# Mutating a nanobody against a TetR-family regulator

An aspartate on one helix of the target, a TetR-family transcriptional regulator from Pseudomonadota, stood out at this site: three consecutive residues of the starting nanobody met it. Hydrophobic side chains lay beside it, with more acidic ones on either flank. All structures and outcomes here are a model's predictions, unverified by experiment.

Target sequence: MKTDPSNLIEVSLSLFRSKGYRRTSMADIGRASGLLKGSIYHHFPNKERLLIEVIQHVISLFEDGVFAEARRTELSEKVRLDRMVDAVESYYIQHRVCALVHLWPDALQESTEAREMIQTFFRDWRDLLASLLEPRYGPAEAERLATDALARIEGAVIWLQIVGEESALRQCSEQVRGLL

Starting nanobody: EVQLLESGGGLVQAGDSLRLSCAASGRTSIIGRMGWFRQAPGKEREFVAAILTIGDKTYYADSVKGRFTISRDNAKNTVYLQMNSLKPEDTAIYYCAAGKSFLALRYNEPSEYEYWGQGTQVTVSS

This is the structural model for those sequences.
Amino acid sequence: MKTDPSNLIEVSLSLFRSKGYRRTSMADIGRASGLLKGSIYHHFPNKERLLIEVIQHVISLFEDGVFAEARRTELSEKVRLDRMVDAVESYYIQHRVCALVHLWPDALQESTEAREMIQTFFRDWRDLLASLLEPRYGPAEAERLATDALARIEGAVIWLQIVGEESALRQCSEQVRGLL
Amino acid sequence: EVQLLESGGGLVQAGDSLRLSCAASGRTSIIGRMGWFRQAPGKEREFVAAILTIGDKTYYADSVKGRFTISRDNAKNTVYLQMNSLKPEDTAIYYCAAGKSFLALRYNEPSEYEYWGQGTQVTVSS
């Protein structure tokens, strides 16, 4: 039976979240996915390549589930903001960790490409959020508010991950929705 | 360090088709979008088409919509521009561009693309 590469990426993401990147071997991934180690190397020549593909997968999940609705210009900025925040809140309550922040220390040490992809993701998110705020606040203030909002969201996710309490994320989400 | 190499330009007659290719090399994993811009003599560089590397969503200038198709070969880090029903007005230097952003925001703005090829000439005679 031929395994879809996306399933292998999802298994890898799950292991990276639970065991961490450094402690997850290609053999671990093979066992978790039901594949021989050689079959994994056919798809991903090394662990760095897999890390890059996992990061790209997380970016695609945010594009499909979070960012696409925020770009529907037929909807008001308020509706787009609310949908983006609702989607982000739901995603983080489900997964209880920001995968990209979790992987950042490993990306920093292991791969210039992975590092740059994560940086681009957060700058993109800021730019998208700022674009929703710009009509009300102007470009400089919108950028400042977007940066602050993302910092608060990610801080609330760290709180959720470490302390196990959703209240900071729910309060932060309400405050961000209140920007418009 | 991303390098872009265009090919496929040339001289054709109105109504003909032409296919441009742009091969990306170097640190290609950081590329979130690729596109084509063109510059006719005495004019500013204008947007032609773009494709996002995640999801392969495509965007076109109104002047080429329905005639040009942008596509991507992920395995080769190559983007193509299929140009059908060419008109003399399509005569220009065509530039391949790549940007880091994974979003569609401002896909038609040259300032949003960090990497550029040297360009390939397309000339459409009457």
């Amino acid at each position: 039976m031929k395994t879809d590469p996306s399933n292998l990426i999802e298994v890898s993401l799950s292991l990276f979240r639970s065991k961490g990147y450094r402690r997850t071997s290609m053999a671990d991934i093979g066992r978790a996915s039901g594949l021989l180690k050689g079959s994994i190397y056919h798809h991903f020549p090394n662990k760095e390549r897999l890390l890059i593909e996992v990061i790209q997968h997380v970016i695609s999940l945010f594009e499909d589930g979070v960012f696409a609705e925020a770009r529907r210009t037929e909807l008001s900025e308020k509706v787009r903001l609310d949908r983006m925040v609702d989607a982000v809140e739901s995603y983080y309550i489900q997964h209880r960790v920001c995968a990209l922040v979790h992987l950042w220390p490993d990306a920093l040490q292991e791969s210039t490409e992975a590092r740059e992809m994560i940086q681009t993701f957060f700058r993109d998110w800021r730019d998208l959020l700022a674009s929703l705020l710009e009509p009300r606040y102007g470009p400089a203030e919108a950028e400042r508010l977007a940066t602050d909002a993302l910092a608060r969201i990610e801080g609330a996710v760290i709180w959720l991950q470490i302390v196990g309490e959703e209240s900071a994320l729910r309060q932060c989400s309400e405050q961000v929705r209140g920007l418009l | 360090e991303v390098q872009l190499l265009e090919s496929g330009g040339g001289l054709v007659q109105a109504g003909d088709s032409l296919r441009l290719s742009c091969a990306a090399s170097g640190r290609t994993s950081i590329i979130g979008r690729m596109g084509w811009f063109r510059q006719a003599p005495g004019k500013e560089r204008e947007f032609v088409a773009a494709i996002l590397t995640i999801g392969d969503k495509t965007y076109y200038a109104d002047s080429v919509k329905g005639r040009f198709t942008i596509s991507r070969d992920n395995a080769k880090n190559t983007v193509y521009l299929q140009m059908n029903s060419l008109k003399p007005e399509d005569t220009a230097i065509y530039y391949c561009a790549a940007g880091k952003s994974f979003l569609a925001l401002r896909y038609n703005e040259p300032s949003e693309y960090e990497y550029w090829g040297q360009g390939t000439q397309v000339t459409v005679s009457s």

Numbering runs sequentially along each chain, without an antibody scheme. That aspartate was Asp124, engaged by Ser101, Phe102 and Leu103 of the nanobody's CDR3. CDR1 lay against target Glu113 and CDR2 against target Ile59. Each design was built on and compared with the working design, the best so far, initially the starting nanobody.

## Serine 29 to leucine, phenylalanine 102 to isoleucine

The binder was changed by serine 29 to leucine and phenylalanine 102 to isoleucine. What followed for predicted binding was severe impairment. Ser29 in CDR1 had hydrogen-bonded to target Arg49 and Glu113, which a leucine side chain cannot do, and Phe102 had rested on target Ile59 and Thr120. The model could not place this design reliably, so neither mutation could be singled out.

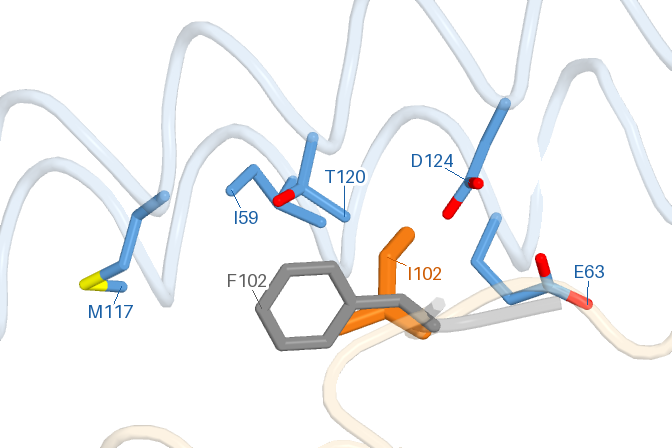
Phenylalanine 102 to isoleucine near target Ile59, Thr120 and Asp124, with the old side chain gray, the new one orange and target residues blue. In every panel, a dashed line is a polar contact in that particular model; some don't hold up in repeat predictions, and the text doesn't count them.

## Lysine 100 to arginine, glutamate 112 to serine

Lysine 100 to arginine with glutamate 112 to serine, both in CDR3, was likely very detrimental to binding. Lys100 had formed a salt bridge with target Glu116, while Glu112 had no lasting contact. Arginine kept the charge, and with no dependable pose the loss went unexplained.

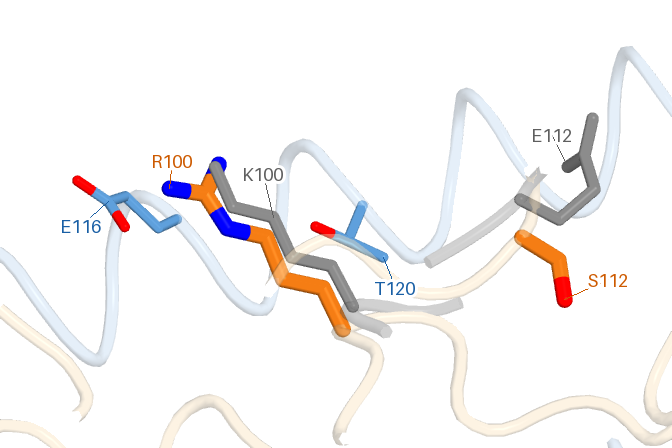
Lysine 100 to arginine and glutamate 112 to serine, with target Glu116 and Thr120.

## Phenylalanine 102 to isoleucine, alanine 104 to valine, leucine 105 to tryptophan

What phenylalanine 102 to isoleucine, alanine 104 to valine and leucine 105 to tryptophan did, basically, was sharply reduce predicted binding. Ala104 had grazed target Arg71, and Leu105 had lain against target Asp127 and Ser131. Reshaping three nearby CDR3 side chains may have disturbed the loop, but no clear pose emerged to show it.

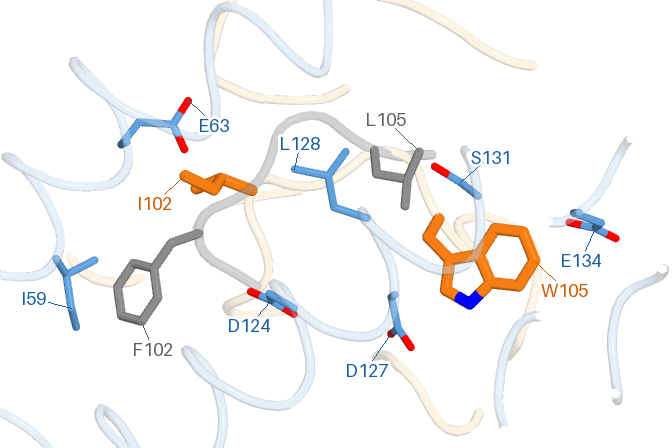
Phenylalanine 102 to isoleucine and leucine 105 to tryptophan, with target Ile59, Asp124, Asp127 and Ser131.

## Lysine 57 to arginine, alanine 104 to valine, leucine 105 to tryptophan

This design combined lysine 57 to arginine, alanine 104 to valine and leucine 105 to tryptophan. A large predicted impairment followed. Lys57 in CDR2 had made no stable contact, and the other two mutations added bulk facing target Arg71 and Ser131. The pose was again too uncertain to interpret.

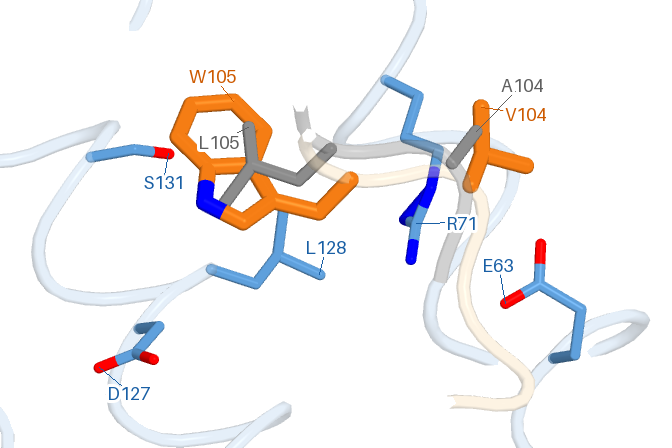
Alanine 104 to valine and leucine 105 to tryptophan, with target Arg71, Asp127 and Ser131.

## Arginine 27 to lysine, lysine 100 to arginine

Arginine 27 to lysine with lysine 100 to arginine was likely detrimental to binding. In CDR1, Lys27 preserved the packing on target Glu113 and the salt bridge to Glu116. Arg100 lost its predecessor's bridge to Glu116 and only brushed target Thr120. That loss plausibly outweighed new packing between the binder's Ala104 and target Arg71.

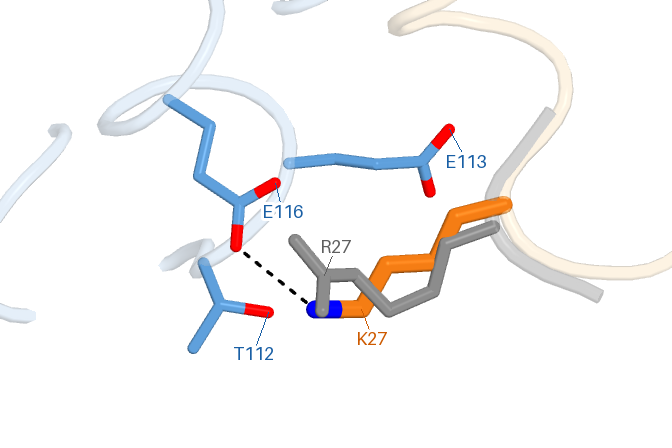
Arginine 27 to lysine, with target Glu113 and Glu116.

## Lysine 57 to arginine, phenylalanine 102 to isoleucine

Pairing lysine 57 to arginine with phenylalanine 102 to isoleucine greatly reduced predicted binding. Phe102 had both packed against the target and hydrogen-bonded through its backbone to Asp124. Without a trustworthy pose, the fate of those contacts was unknown.

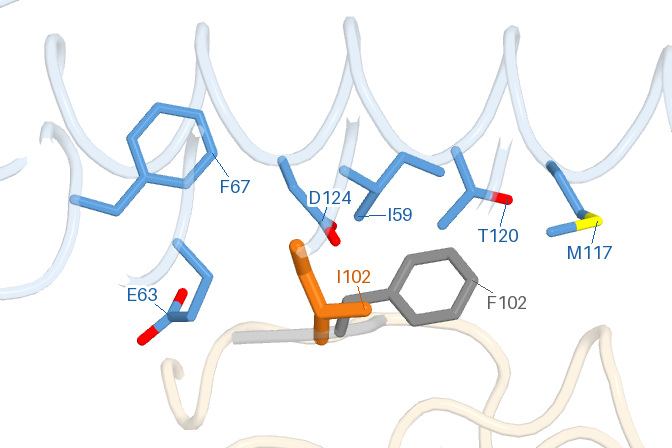
Phenylalanine 102 to isoleucine, with target Ile59, Met117, Thr120 and Asp124.

## Leucine 105 to tryptophan, glutamate 112 to lysine

The binder received leucine 105 to tryptophan and glutamate 112 to lysine. The predicted result was enhanced binding, and this became the working design. Trp105 kept leucine's contacts, and its broad ring also reached target Arg71 and Leu128. Lys112 only skimmed target Asp124 and Asp127, but replacing a negative charge with a positive one probably suited that acidic patch.

The binder's Ala104 gained backbone hydrogen bonds to target Glu63 and Arg71. Ser29 and Phe102 lost theirs to Glu113 and Asp124, respectively, and Phe102 left target Thr120. Since tryptophan had appeared in two poor designs, its value seemed to depend on the accompanying mutations.

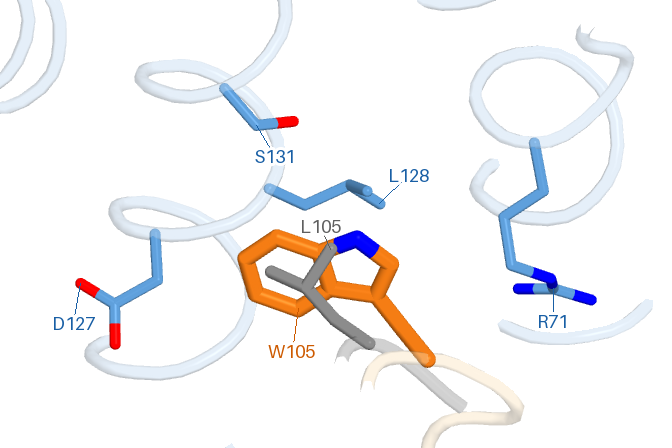
Leucine 105 to tryptophan, with target Arg71, Asp127, Leu128 and Ser131.

## Isoleucine 54 to leucine, alanine 104 to phenylalanine, tryptophan 105 to tyrosine

Relative to the new working design, isoleucine 54 to leucine, alanine 104 to phenylalanine and tryptophan 105 to tyrosine together were likely harmful to binding. Leu54 in CDR2 stayed on target Ile59 but traded Ser60 for Gln56. Phe104 packed against target Ala70, Arg71 and Leu128 yet lost both backbone hydrogen bonds, and the smaller Tyr105 no longer reached Arg71. The added packing apparently did not repay those losses.

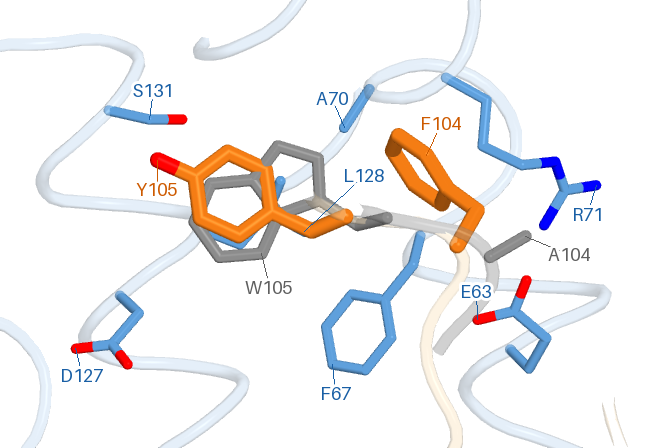
Alanine 104 to phenylalanine and tryptophan 105 to tyrosine, with target Glu63, Arg71 and Leu128.

## Arginine 27 to tyrosine, serine 101 to alanine

What arginine 27 to tyrosine and serine 101 to alanine did was cut predicted binding steeply. No reliable pose remained. The mutations removed a charge paired with target Glu116 and a hydroxyl bonded to target Asp124, and either could have mattered.

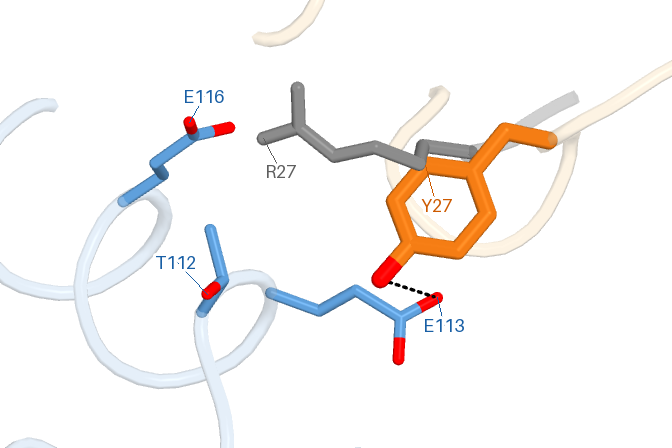
Arginine 27 to tyrosine, with target Glu113 and Glu116.

## Isoleucine 54 to arginine, leucine 103 to threonine

The next changes were isoleucine 54 to arginine and leucine 103 to threonine. Predicted binding suffered badly, and the model settled on no pose. Ile54 had covered target Ile59 and Ser60, and Leu103 target Phe67 and Asp124. Polar replacements probably matched the hydrophobic Ile59 and Phe67 poorly.

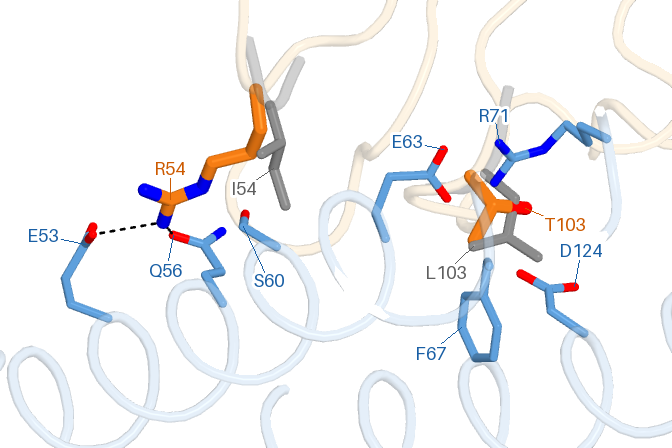
Isoleucine 54 to arginine and leucine 103 to threonine, with target Ser60, Phe67 and Asp124.

## Isoleucine 30 to threonine, isoleucine 54 to glutamine

Isoleucine 30 to threonine with isoleucine 54 to glutamine was likely very damaging to binding. Thr30 in CDR1 kept contact with target Glu113 but lost Glu116. Gln54 left target Ile59 and Ser60 to hydrogen-bond with Gln56, and the binder's Ala104 lost its bond to target Arg71. A new polar bond seemed a poor exchange for the isoleucines' packing.

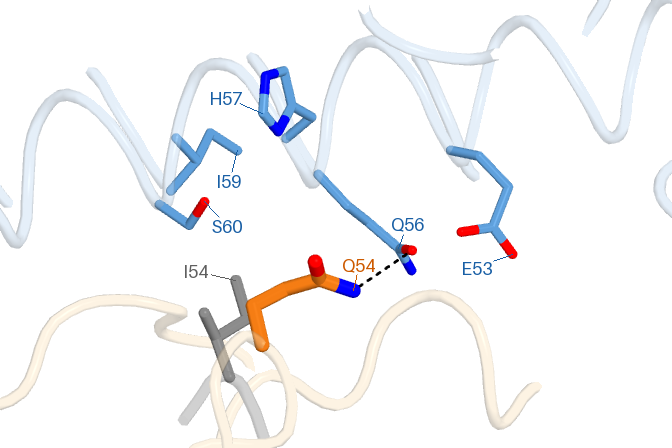
Isoleucine 54 to glutamine, with target Gln56, Ile59 and Ser60.

## Lysine 100 to histidine, tryptophan 105 to methionine

Together, lysine 100 to histidine and tryptophan 105 to methionine greatly lowered predicted binding, leaving the pose unresolved. Mostly neutral histidine would be a weak partner for target Glu116, and methionine lacks the flat ring that had spanned target Arg71 to Ser131.

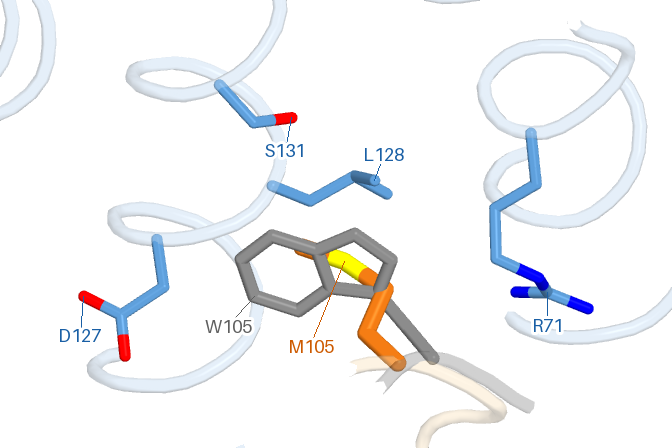
Tryptophan 105 to methionine, with target Arg71, Asp127, Leu128 and Ser131.

## Arginine 27 to leucine, serine 101 to alanine, leucine 103 to alanine

The binder was altered by arginine 27 to leucine, serine 101 to alanine and leucine 103 to alanine. Heavy predicted impairment followed, with no credible pose. The design gave up side chains that had met target Glu116, Asp124 and Phe67, so their individual costs could not be separated.

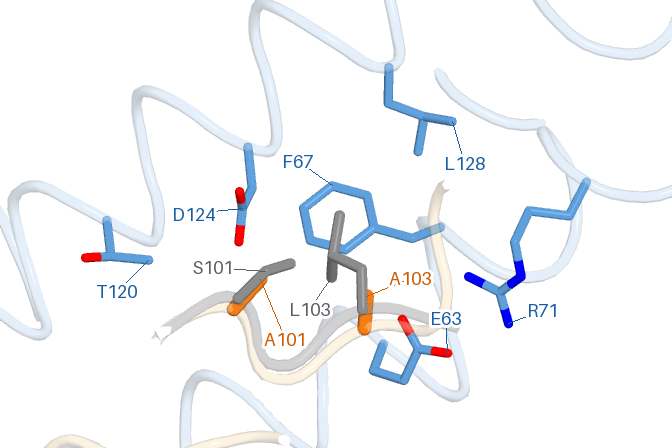
Serine 101 to alanine and leucine 103 to alanine, laid onto the earlier design's pose, with target Phe67 and Asp124.

## Lysine 57 to arginine, phenylalanine 102 to isoleucine, alanine 104 to valine

Lysine 57 to arginine, phenylalanine 102 to isoleucine and alanine 104 to valine were likely beneficial for binding, and all three were carried forward. Where lysine had been idle, Arg57 formed a salt bridge with target Asp64, hydrogen-bonded to Ser60 and packed on Glu63, though it approached the like-charged Arg71. Ile102 kept target Ile59, exchanged Met117 for Thr120 and Phe121, and restored the backbone bond to Asp124. Val104 packed against target Glu63 and Arg71, retaining only the backbone bond to Glu63.

The binder's Leu103 also reached target Glu63 and Phe121 and bonded through its backbone to Asp124, while Lys100 lost its salt bridge and Ile30 left target Glu113. All three mutations had featured in poor designs built on the starting nanobody. They may have needed each other, or the presence of Trp105 and Lys112.

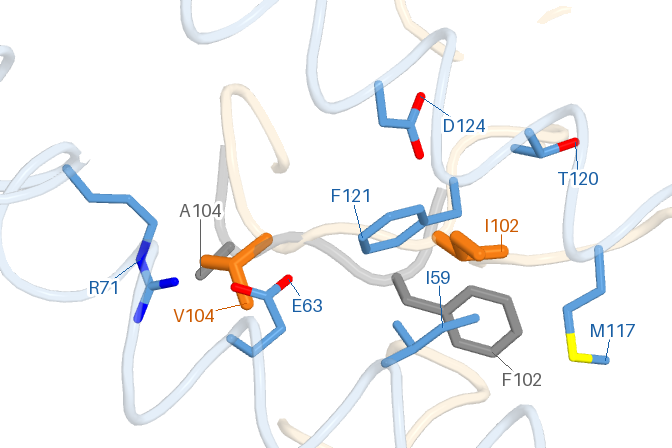
Phenylalanine 102 to isoleucine and alanine 104 to valine, with target Glu63, Arg71, Phe121 and Asp124.

## Serine 101 to alanine, valine 104 to isoleucine

What serine 101 to alanine and valine 104 to isoleucine did, basically, was weaken predicted binding drastically. Ile104 reproduced valine's contacts with target Glu63 and Arg71, whereas Ala101 lost the hydrogen bond to target Asp124. The missing hydroxyl was the likelier cause, consistent with both earlier Ala101 designs, although that mutation was never tested alone.

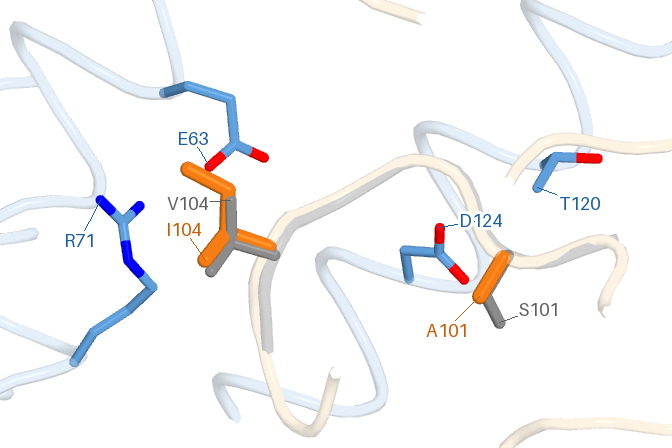
Serine 101 to alanine and valine 104 to isoleucine, with target Glu63, Arg71 and Asp124.

## Isoleucine 30 to phenylalanine, proline 110 to glutamate

The binder was changed by isoleucine 30 to phenylalanine and proline 110 to glutamate. Predicted binding improved, and both were kept. Ile30 had only grazed target Glu116, but Phe30 packed against Glu116, Met117 and Thr120 and made a backbone hydrogen bond to Glu116. Position 110 in CDR3 had no steady contact before or after, which pointed to the ring, though an effect on loop shape remained possible.

Elsewhere in the binder, Arg27 lost its salt bridge, Ile54 shifted from target Ser60 to Glu63, and Leu103 left Glu63.

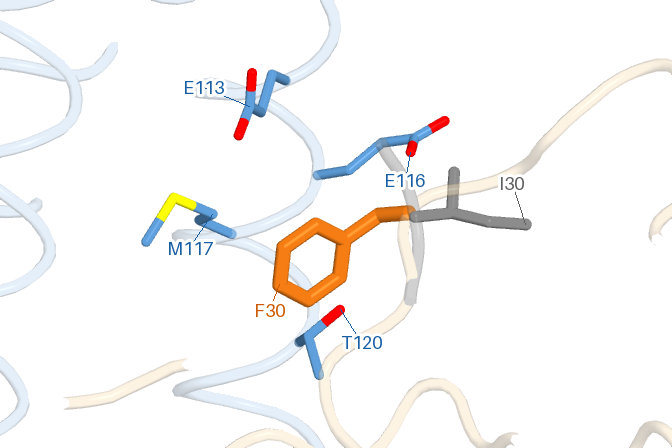
Isoleucine 30 to phenylalanine, with target Glu116, Met117 and Thr120.

## What this target wants from a binder

That last design was the best overall, with a confidently modelled interface and far better predicted binding than the start. It carried new residues at Phe30, Arg57, Ile102, Val104, Trp105, Glu110 and Lys112.

Final nanobody: EVQLLESGGGLVQAGDSLRLSCAASGRTSFIGRMGWFRQAPGKEREFVAAILTIGDRTYYADSVKGRFTISRDNAKNTVYLQMNSLKPEDTAIYYCAAGKSILVWRYNEESKYEYWGQGTQVTVSS

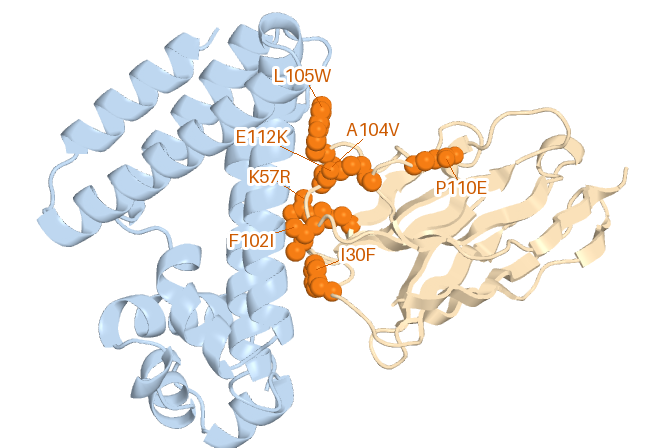
The final complex, with the target pale blue, the binder pale orange and side chains that differ from the start as orange spheres.

The predictions favored a CDR3 anchored on target Asp124 by the Ser101 hydroxyl and the backbones of Ile102 and Leu103, whose aliphatic side chains covered target Met117, Thr120, Phe67 and Phe121. A compact valine at binder position 104 preserved a backbone bond to target Glu63, and a broad tryptophan at 105 lay across target Arg71, Thr73, Leu128 and Ser131.

On the flanks, they favored the binder's aromatic Phe30 over target Met117 and its hydrophobic Ile54 on target Ile59. Positive charges suited the acidic edges, with binder Arg57 pairing with target Asp64 and binder Lys112 with target Asp127.

They argued against removing the hydroxyl at binder position 101, putting polar residues at 30 or 54, shrinking 103 or 105, or placing a ring at 104. Replacing Arg27 or Lys100 never came with a gain, although their salt bridges eventually disappeared. Every design changed several residues, so these preferences remained inferences, and mutations that fared poorly in one combination were worth retrying in another.